Side-chain changes in a minibinder against an Erysiphe neolycopersici DRBM domain

The target was a DRBM domain-containing protein from Erysiphe neolycopersici, possibly represented here by one domain only.

Target sequence: MAGKYQVLLRILCVARGWDRPEYEIVKGNCGFYVIVVVNGYSFTGEEAYELDYAKELAAQEAYNYFK

Starting binder, 94 residues: GEEEEEEEEEEEEEEEIEEEAREEIIADARAAGFSERQVRYLIKLFRRIQKLERKFERSGDPRERRRIRRELKKLFKELESFLDKVFGRSSEGG

Modelled complex:
């Protein structure tokens, strides 16, 4: 289920005419890393135990960079 | 100057693409527990942001670009606060 930053990032991308964010999930030692690609730029979130939260952390990095 | 809300359409291609993306955002919001009123508010903010982003992209005037960017920051902050309330409650907001 999408969280706050995933929604924010989607809205930002649509508003700017960019393709939707693409999330890549990478299994880490104790959880997941997620890499989100936005407008050709990659953002890696902190490792998190839960996948949904790992995606949210990556989205937060991207959103904060572009906002 | 602020533009009035979009009520009529002439741009079929871009509107169709935006509508598809809009429907995905709406679907995600409903899955997260947004009420009908919250969904409508989200879309209203989204449309205002879209209009300003287009103006910003087309503007060559540094003063106008700075003014638009400031307004965009305000709208994104408003959106962040709204989403904080909705996601922080896990159900419908006030």
């Amino acid at each position: 289920m999408a969280g706050k930053y995933q929604v924010l990032l989607r809205i930002l991308c649509v508003a700017r005419g960019w393709d939707r964010p693409e999330y890549e999930i990478v299994k880490g030692n104790c959880g997941f890393y997620v890499i989100v690609v936005v407008n050709g730029y990659s953002f890696t979130g902190e490792e998190a135990y839960e996948l949904d939260y790992a995606k949210e952390l990556a989205a937060q990095e991207a959103y904060n960079y572009f906002k | 100057g602020e533009e009035e809300e979009e009520e009529e359409e002439e741009e079929e291609e871009e509107e169709e693409i935006e509508e598809e993306a809009r429907e995905e955002i709406i679907a995600d919001a409903r899955a997260a527990g947004f009420s009908e009123r919250q969904v409508r508010y989200l879309i209203k903010l989204f449309r205002r942001i879209q209009k300003l982003e287009r103006k910003f992209e087309r503007s060559g005037d540094p003063r106008e670009r700075r003014r638009i960017r400031r307004e965009l920051k305000k709208l994104f902050k408003e959106l962040e606060s709204f989403l904080d309330k909705v996601f922080g409650r896990s159900s419908e907001g006030g």

The site centred on a target helix bearing the nonpolar Val7, Leu8, Ile11, Leu12, Val14 and Ala15, bordered by lysines, arginines, Tyr63 and the N-terminus. All complexes were modelled, and the binding outcomes drawn from them are predictions, not measurements. Every change was made in the binder, and each mutant was compared with the parent sequence, the best design up to that point.

1. F87K replaced a helix 3 phenylalanine that lay against target Gly3, Lys4 and Val7. It was predicted to weaken binding greatly and was dropped. The lysine only grazed target Ala2 and Gly3. A flexible, charged chain probably covered this patch less well than a flat ring.

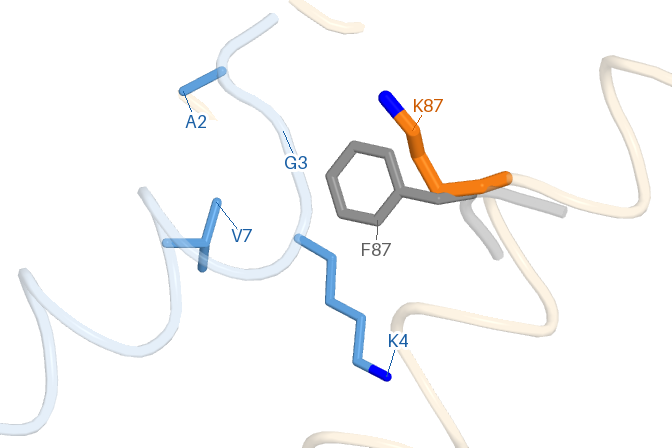
F87K beside target Ala2, Gly3, Lys4 and Val7, with the old side chain gray, the new one orange and target residues blue. Each close-up shows one of several predicted models, with close polar atoms joined by dashes; some don't hold up in repeat predictions, and the text doesn't count them.

2. A32D changed a helix 1 alanine in faint contact with target Met1 and Ala2. The change was expected to help and entered the parent sequence. Asp32 rested against target Met1, and binder Glu80 gained contact with target Lys4. The longer side chain may have reached the N-terminus more easily.

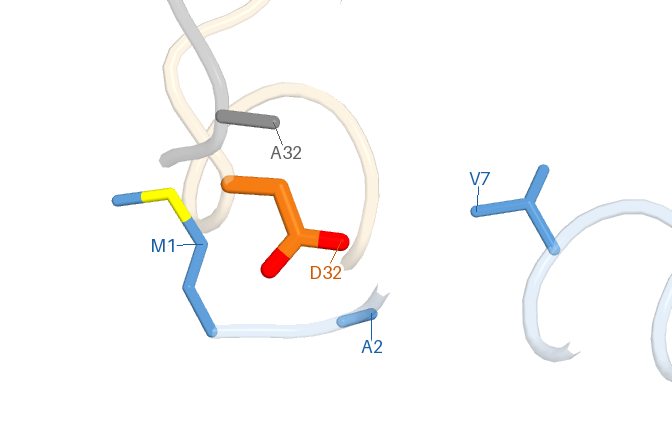
A32D with target Met1, Ala2 and Val7.

3. Q50S+L79I+D84E altered residues that met target Ala15 (Gln50), Leu8 and Ile11 (Leu79), and Lys4 (Asp84, through a salt bridge). By the model, this mutant was far less likely to bind, and it was set aside. Ile79 kept its partners, but Ser50 and Glu84 hardly reached theirs, and binder Glu80 also left target Lys4. Losing the salt bridge may have contributed, despite the conserved charge.

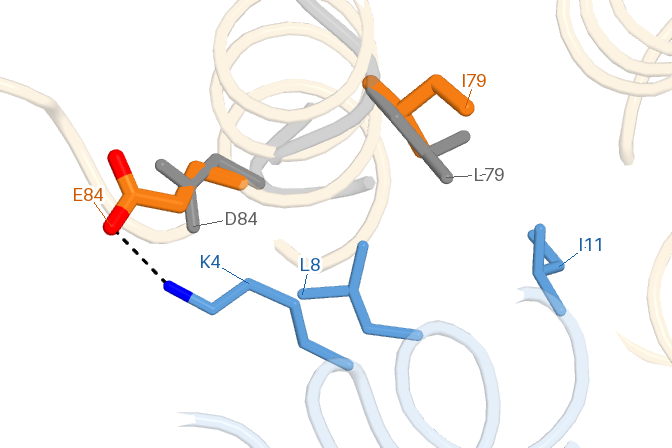
L79I and D84E near target Lys4, Leu8 and Ile11.

4. In I25L+F87E+S91A, the original Ile25 touched target Arg10, Ile11 and Val14, Phe87 covered target Ala2, Gly3, Lys4 and Val7, and Ser91 had no stable partner. Much weaker binding was predicted, so the parent sequence stood. Leu25 retained only Ile11, and Ala91 stayed unengaged. Glu87 hydrogen-bonded to the Lys4 backbone but sat near target Glu56, where repulsion may have compounded the lost packing.

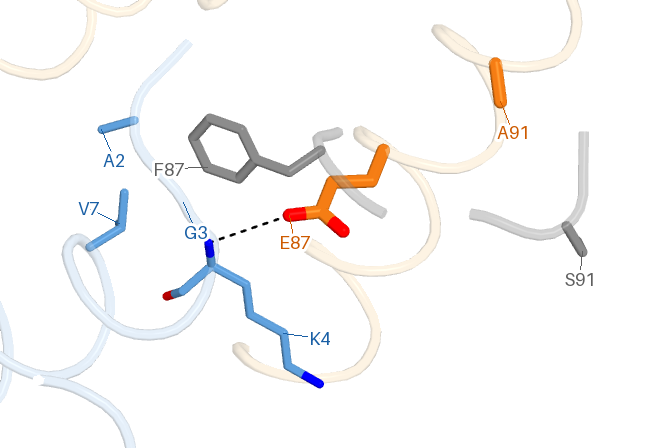
F87E and S91A, shown with target Ala2, Gly3, Lys4 and Val7.

5. D28S removed a helix 1 carboxylate that formed salt bridges with target Arg10 and Arg20. It was expected to hurt and was not kept. Ser28 merely brushed target Met1. A neutral serine cannot offset arginine's charge, which plausibly explained the result.

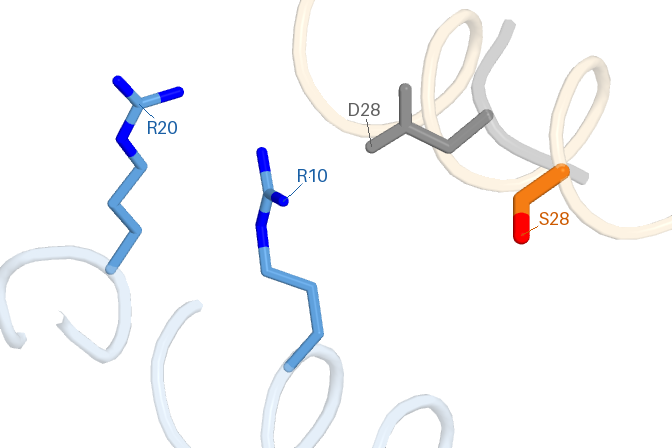
D28S with target Arg10 and Arg20.

6. I25M+L83F+F87L exchanged nonpolar residues at Ile25, Phe87 and Leu83, the last of which lay on target Lys4, Val7 and Leu8. The combination was predicted to weaken binding sharply and was discarded. Phe83 preserved those contacts, whereas Met25 held only target Ile11 and Leu87 only target Lys4. Shape therefore seemed to matter beyond nonpolar character, although no change was isolated.

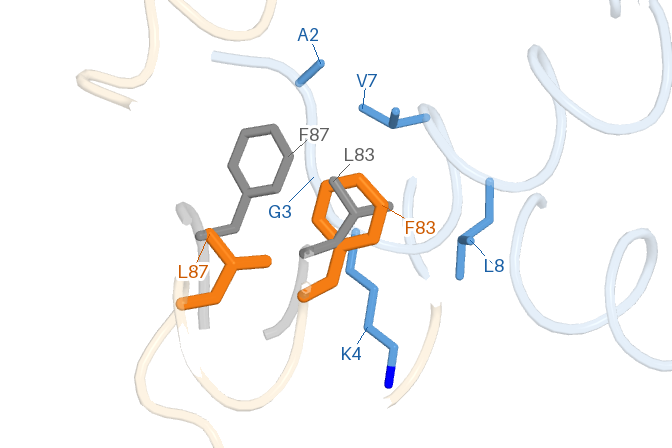
L83F and F87L against target Ala2, Gly3, Lys4, Val7 and Leu8.

7. I25G+I49M+F76L removed the Ile25 side chain and altered Ile49, which skimmed target Ala15, and Phe76, which leaned on target Leu12 and Tyr63. The model made this mutant much less likely to bind, and the parent sequence was retained. No reliable binding arrangement emerged, so new contacts could not be assigned. Reduced nonpolar bulk and a helix-destabilizing glycine were possible causes.

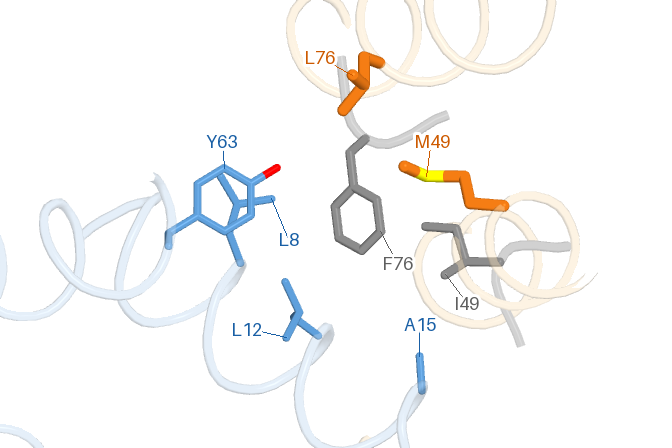
F76L and I49M with target Leu8, Leu12, Ala15 and Tyr63.

8. F87V put a small, branched residue in place of the ring spanning target Ala2, Gly3, Lys4 and Val7. Weaker binding was predicted, and Phe87 stayed. Valine touched only target Met1, while binder Leu83 lost target Lys4. As with lysine and leucine, the replacement apparently lacked the ring's breadth.

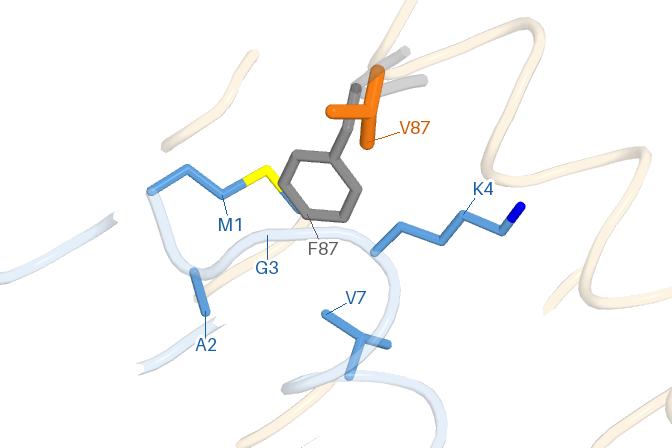
F87V beside target Met1, Ala2, Gly3, Lys4 and Val7.

9. E24L+E53F+F87H changed Phe87 along with Glu24 and Glu53, which formed salt bridges with target Arg10 and Arg16, respectively. The set was expected to hurt and was not adopted. Leu24 had no lasting contact, and Phe53 lay on target Ala15 and Arg16. His87 shifted to target Met1 and hydrogen-bonded to the target's Ala2 backbone, apparently too little to offset the lost packing and charge pairs.

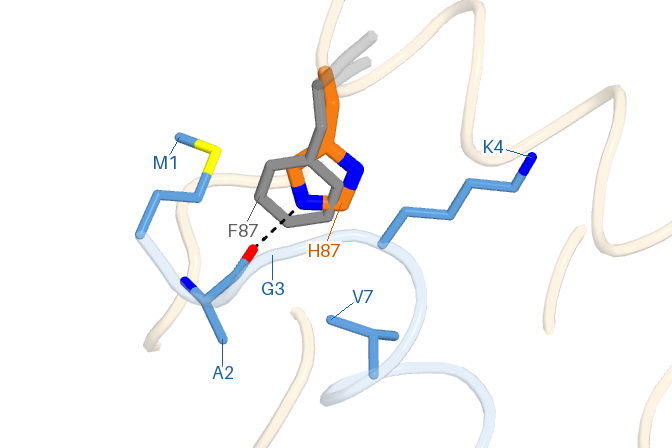
F87H with target Met1, Ala2, Gly3, Lys4 and Val7.

10. F34W enlarged a loop residue that had no stable target contact. It was predicted to strengthen binding and joined the parent sequence. Trp34 also made no stable contact, and binder Asp28 lost its salt bridge to target Arg10, showing that pairing to be dispensable here. The contacts did not explain the gain.

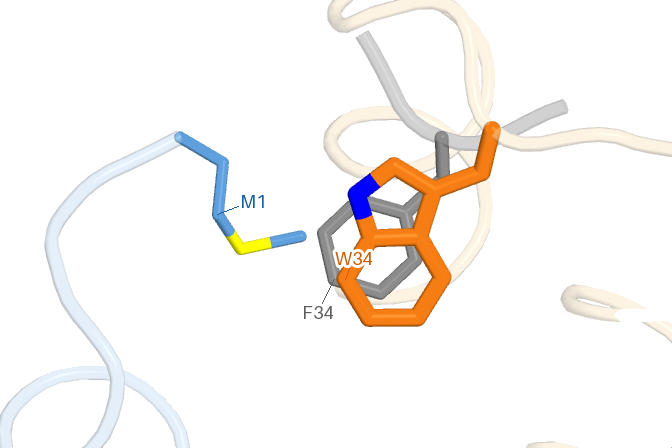
F34W and target Met1.

11. A21R+F46L+L83I affected residues resting on target Val14 (Ala21), Ile11 and Val14 (Phe46), and Lys4, Val7 and Leu8 (Leu83). This mutant was less likely to bind, by the model, and was dropped. On the target, Arg21 moved to Gly17, Leu46 traded Ile11 for Ala15, and Ile83 traded Val7 for Ile11. New contacts appeared elsewhere, but the rearranged surface presumably fitted less well.

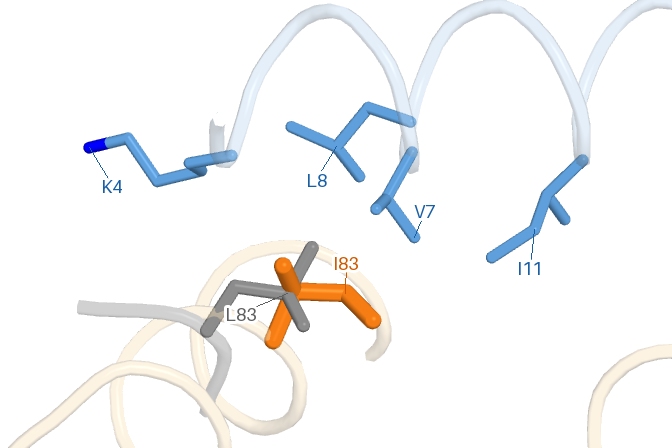
L83I among target Lys4, Val7, Leu8 and Ile11.

12. G93A added a methyl group in the C-terminal tail, where glycine had no persistent target contact. Predicted binding was essentially unchanged, and the parent sequence stood. Alanine likewise found no partner, consistent with a position outside the interface.

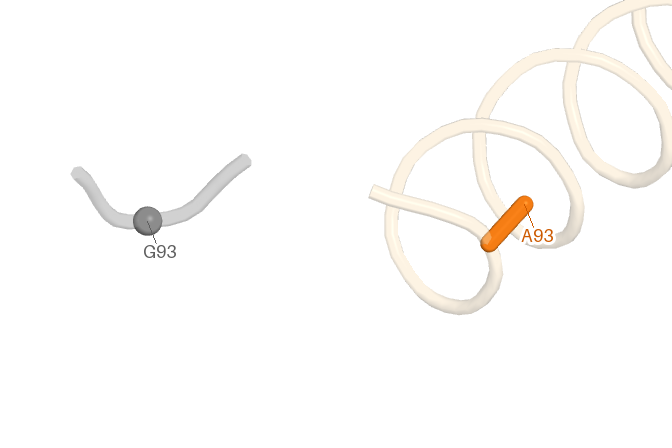
G93A, with the old binder laid onto the new pose and no target residue close enough to be drawn.

13. F46W+F87P+E92R changed Phe46, on target Ile11 and Val14, together with Phe87 at the target's N-terminal patch and the unengaged Glu92. It was predicted to weaken binding and was not carried forward. Trp46 kept both partners, neither Pro87 nor Arg92 held any, and binder Ala21 and Ile25 lost packing. Proline was a plausible cause, since it removed the ring and tends to disrupt helices.

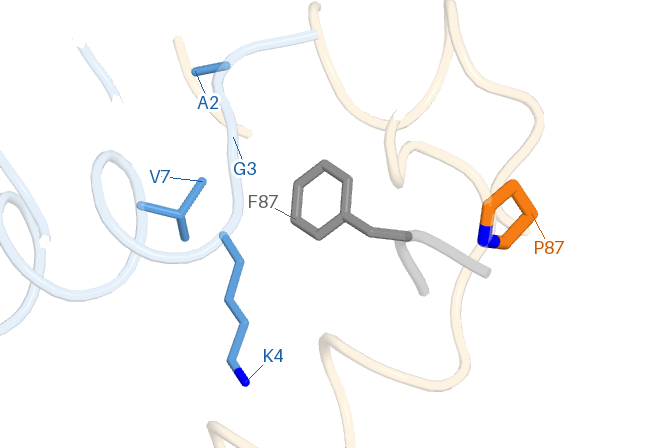
F87P with target Ala2, Gly3, Lys4 and Val7.

14. R37A+E53G+E57R lay in helix 2. Arg37 had no stable partner, Glu53 met target Ala15 and formed a salt bridge with target Arg16, and Glu57 just reached Arg16. The combination was expected to help and became the parent sequence. Ala37 remained unengaged and Gly53 only grazed Ala15, but Arg57 hydrogen-bonded to the backbone of target Val14 and Ala15 and lay along target Arg16 and Gly17. Binder Ile49 and Phe76 gained target Ile11, while Ile25 lost it. Carbonyls exposed at a helix end suit arginine, and glycine may have made room, but the contributions were not separated.

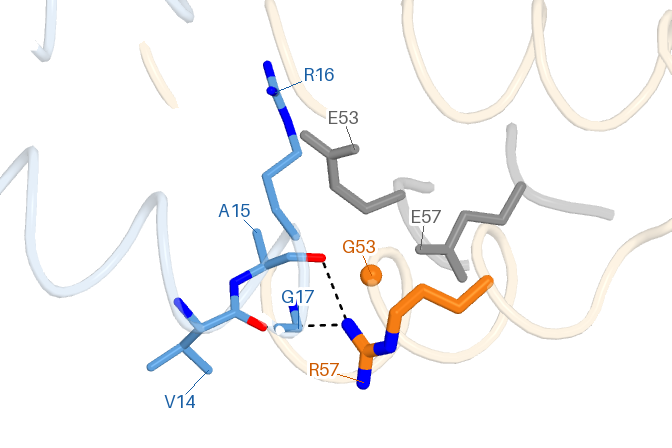
E57R and E53G beside target Val14, Ala15, Arg16 and Gly17.

15. F76V shortened a helix 3 residue that now contacted target Ile11, Leu12, Ala15 and Tyr63. A large loss of binding was predicted, so Phe76 remained. Valine made only marginal contact with Tyr63. This nonpolar patch probably required a large side chain, consistent with the earlier mutant containing F76L.

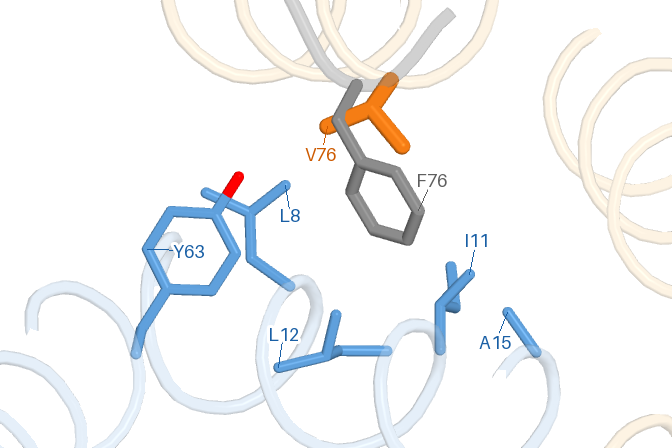
F76V with target Leu8, Ile11, Leu12, Ala15 and Tyr63.

16. A21P+L42V+L83I altered Ala21, loosely touching target Arg10 and Val14, Leu42, loosely touching target Ile11, and Leu83, on target Lys4, Val7 and Leu8. It was expected to hurt badly and was discarded. Pro21 sat closer to its partners, Val42 lost contact and Ile83 kept its contacts, while binder Phe87 left target Val7. Proline and beta-branched residues may have strained the helices.

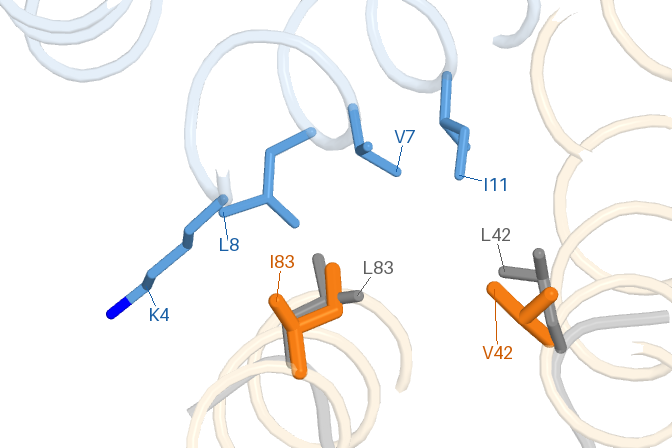
L83I and L42V near target Lys4, Val7, Leu8 and Ile11.

17. L79H placed a polar ring where leucine met target Leu8 and Ile11. By the model, the mutant was far less likely to bind, and Leu79 was retained. Histidine touched the same residues, so the penalty probably came from burying polar atoms against hydrocarbon or from a poorer shape.

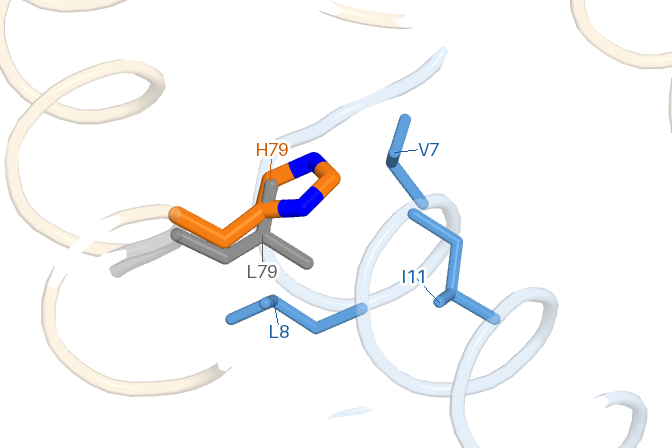
L79H against target Val7, Leu8 and Ile11.

18. E18Q+R57V+L79V changed Glu18, on target Val14, Arg57, at the end of the target helix, and Leu79, on target Leu8 and Ile11. It was predicted to weaken binding greatly and was dropped. Gln18 and Val57 made only slight contacts, the backbone hydrogen bonds disappeared, and Val79 lost Ile11. Both valines were probably too short, and valine's side chain cannot donate hydrogen bonds.

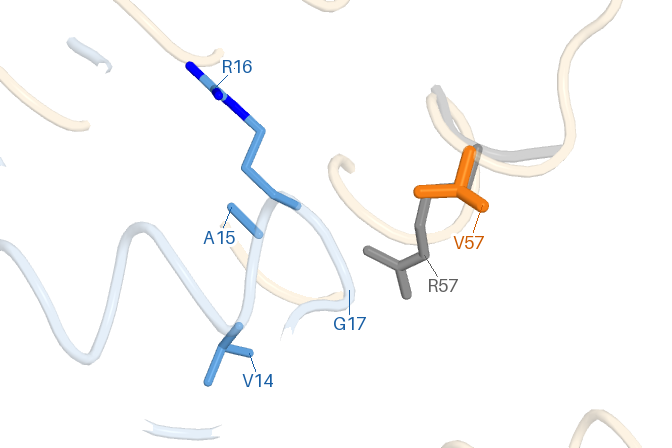
R57V with target Val14, Ala15, Arg16 and Gly17.

19. E18Q alone neutralized the glutamate lying on target Val14. It was expected neither to help nor to hurt, and the parent sequence was kept. Gln18 preserved the packing and added a hydrogen bond to the Val14 backbone. This tolerance pointed to R57V, L79V or both as the source of the preceding loss.

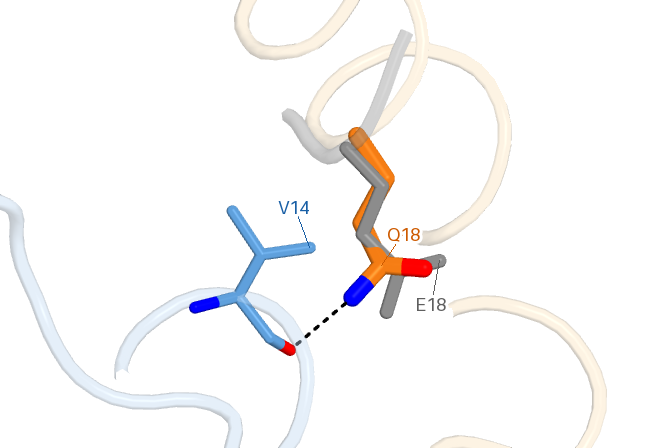
E18Q beside target Val14.

The best design overall was mutant 14, carrying A32D+F34W+R37A+E53G+E57R. It was predicted to bind far more strongly than the starting binder, with a confidently modelled interface.

Final sequence: GEEEEEEEEEEEEEEEIEEEAREEIIADARADGWSEAQVRYLIKLFRRIQKLGRKFRRSGDPRERRRIRRELKKLFKELESFLDKVFGRSSEGG

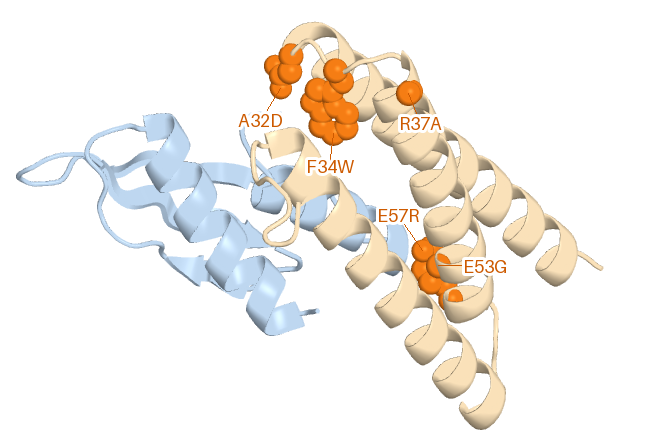
The whole final complex, with the target pale blue, the binder pale orange and side chains differing from the start as orange spheres.

For this target, the predictions favored a closely fitted nonpolar face on binder helix 3: Phe76 over target Ile11, Leu12, Ala15 and Tyr63, Leu79 against target Leu8 and Ile11, and Phe87 across the target's N-terminal patch. Binder Leu83 and Phe46 extended this face, though neither was changed alone.

At the rim, the favored design placed acidic residues opposite the target's basic ones, with binder Glu24 facing Arg10 and Arg20 and binder Asp84 facing Lys4. Binder Glu80 hydrogen-bonded to target Tyr63, and binder Arg57, introduced alongside Gly53, to the backbone at the end of the target helix. The predictions also preferred Asp28, Asp32 and Trp34 in the binder, although none held a firm contact in the final complex. They argued against shrinking Phe76 or Phe87, putting polar or charged groups at 79 or 87 and, less certainly, introducing helical prolines.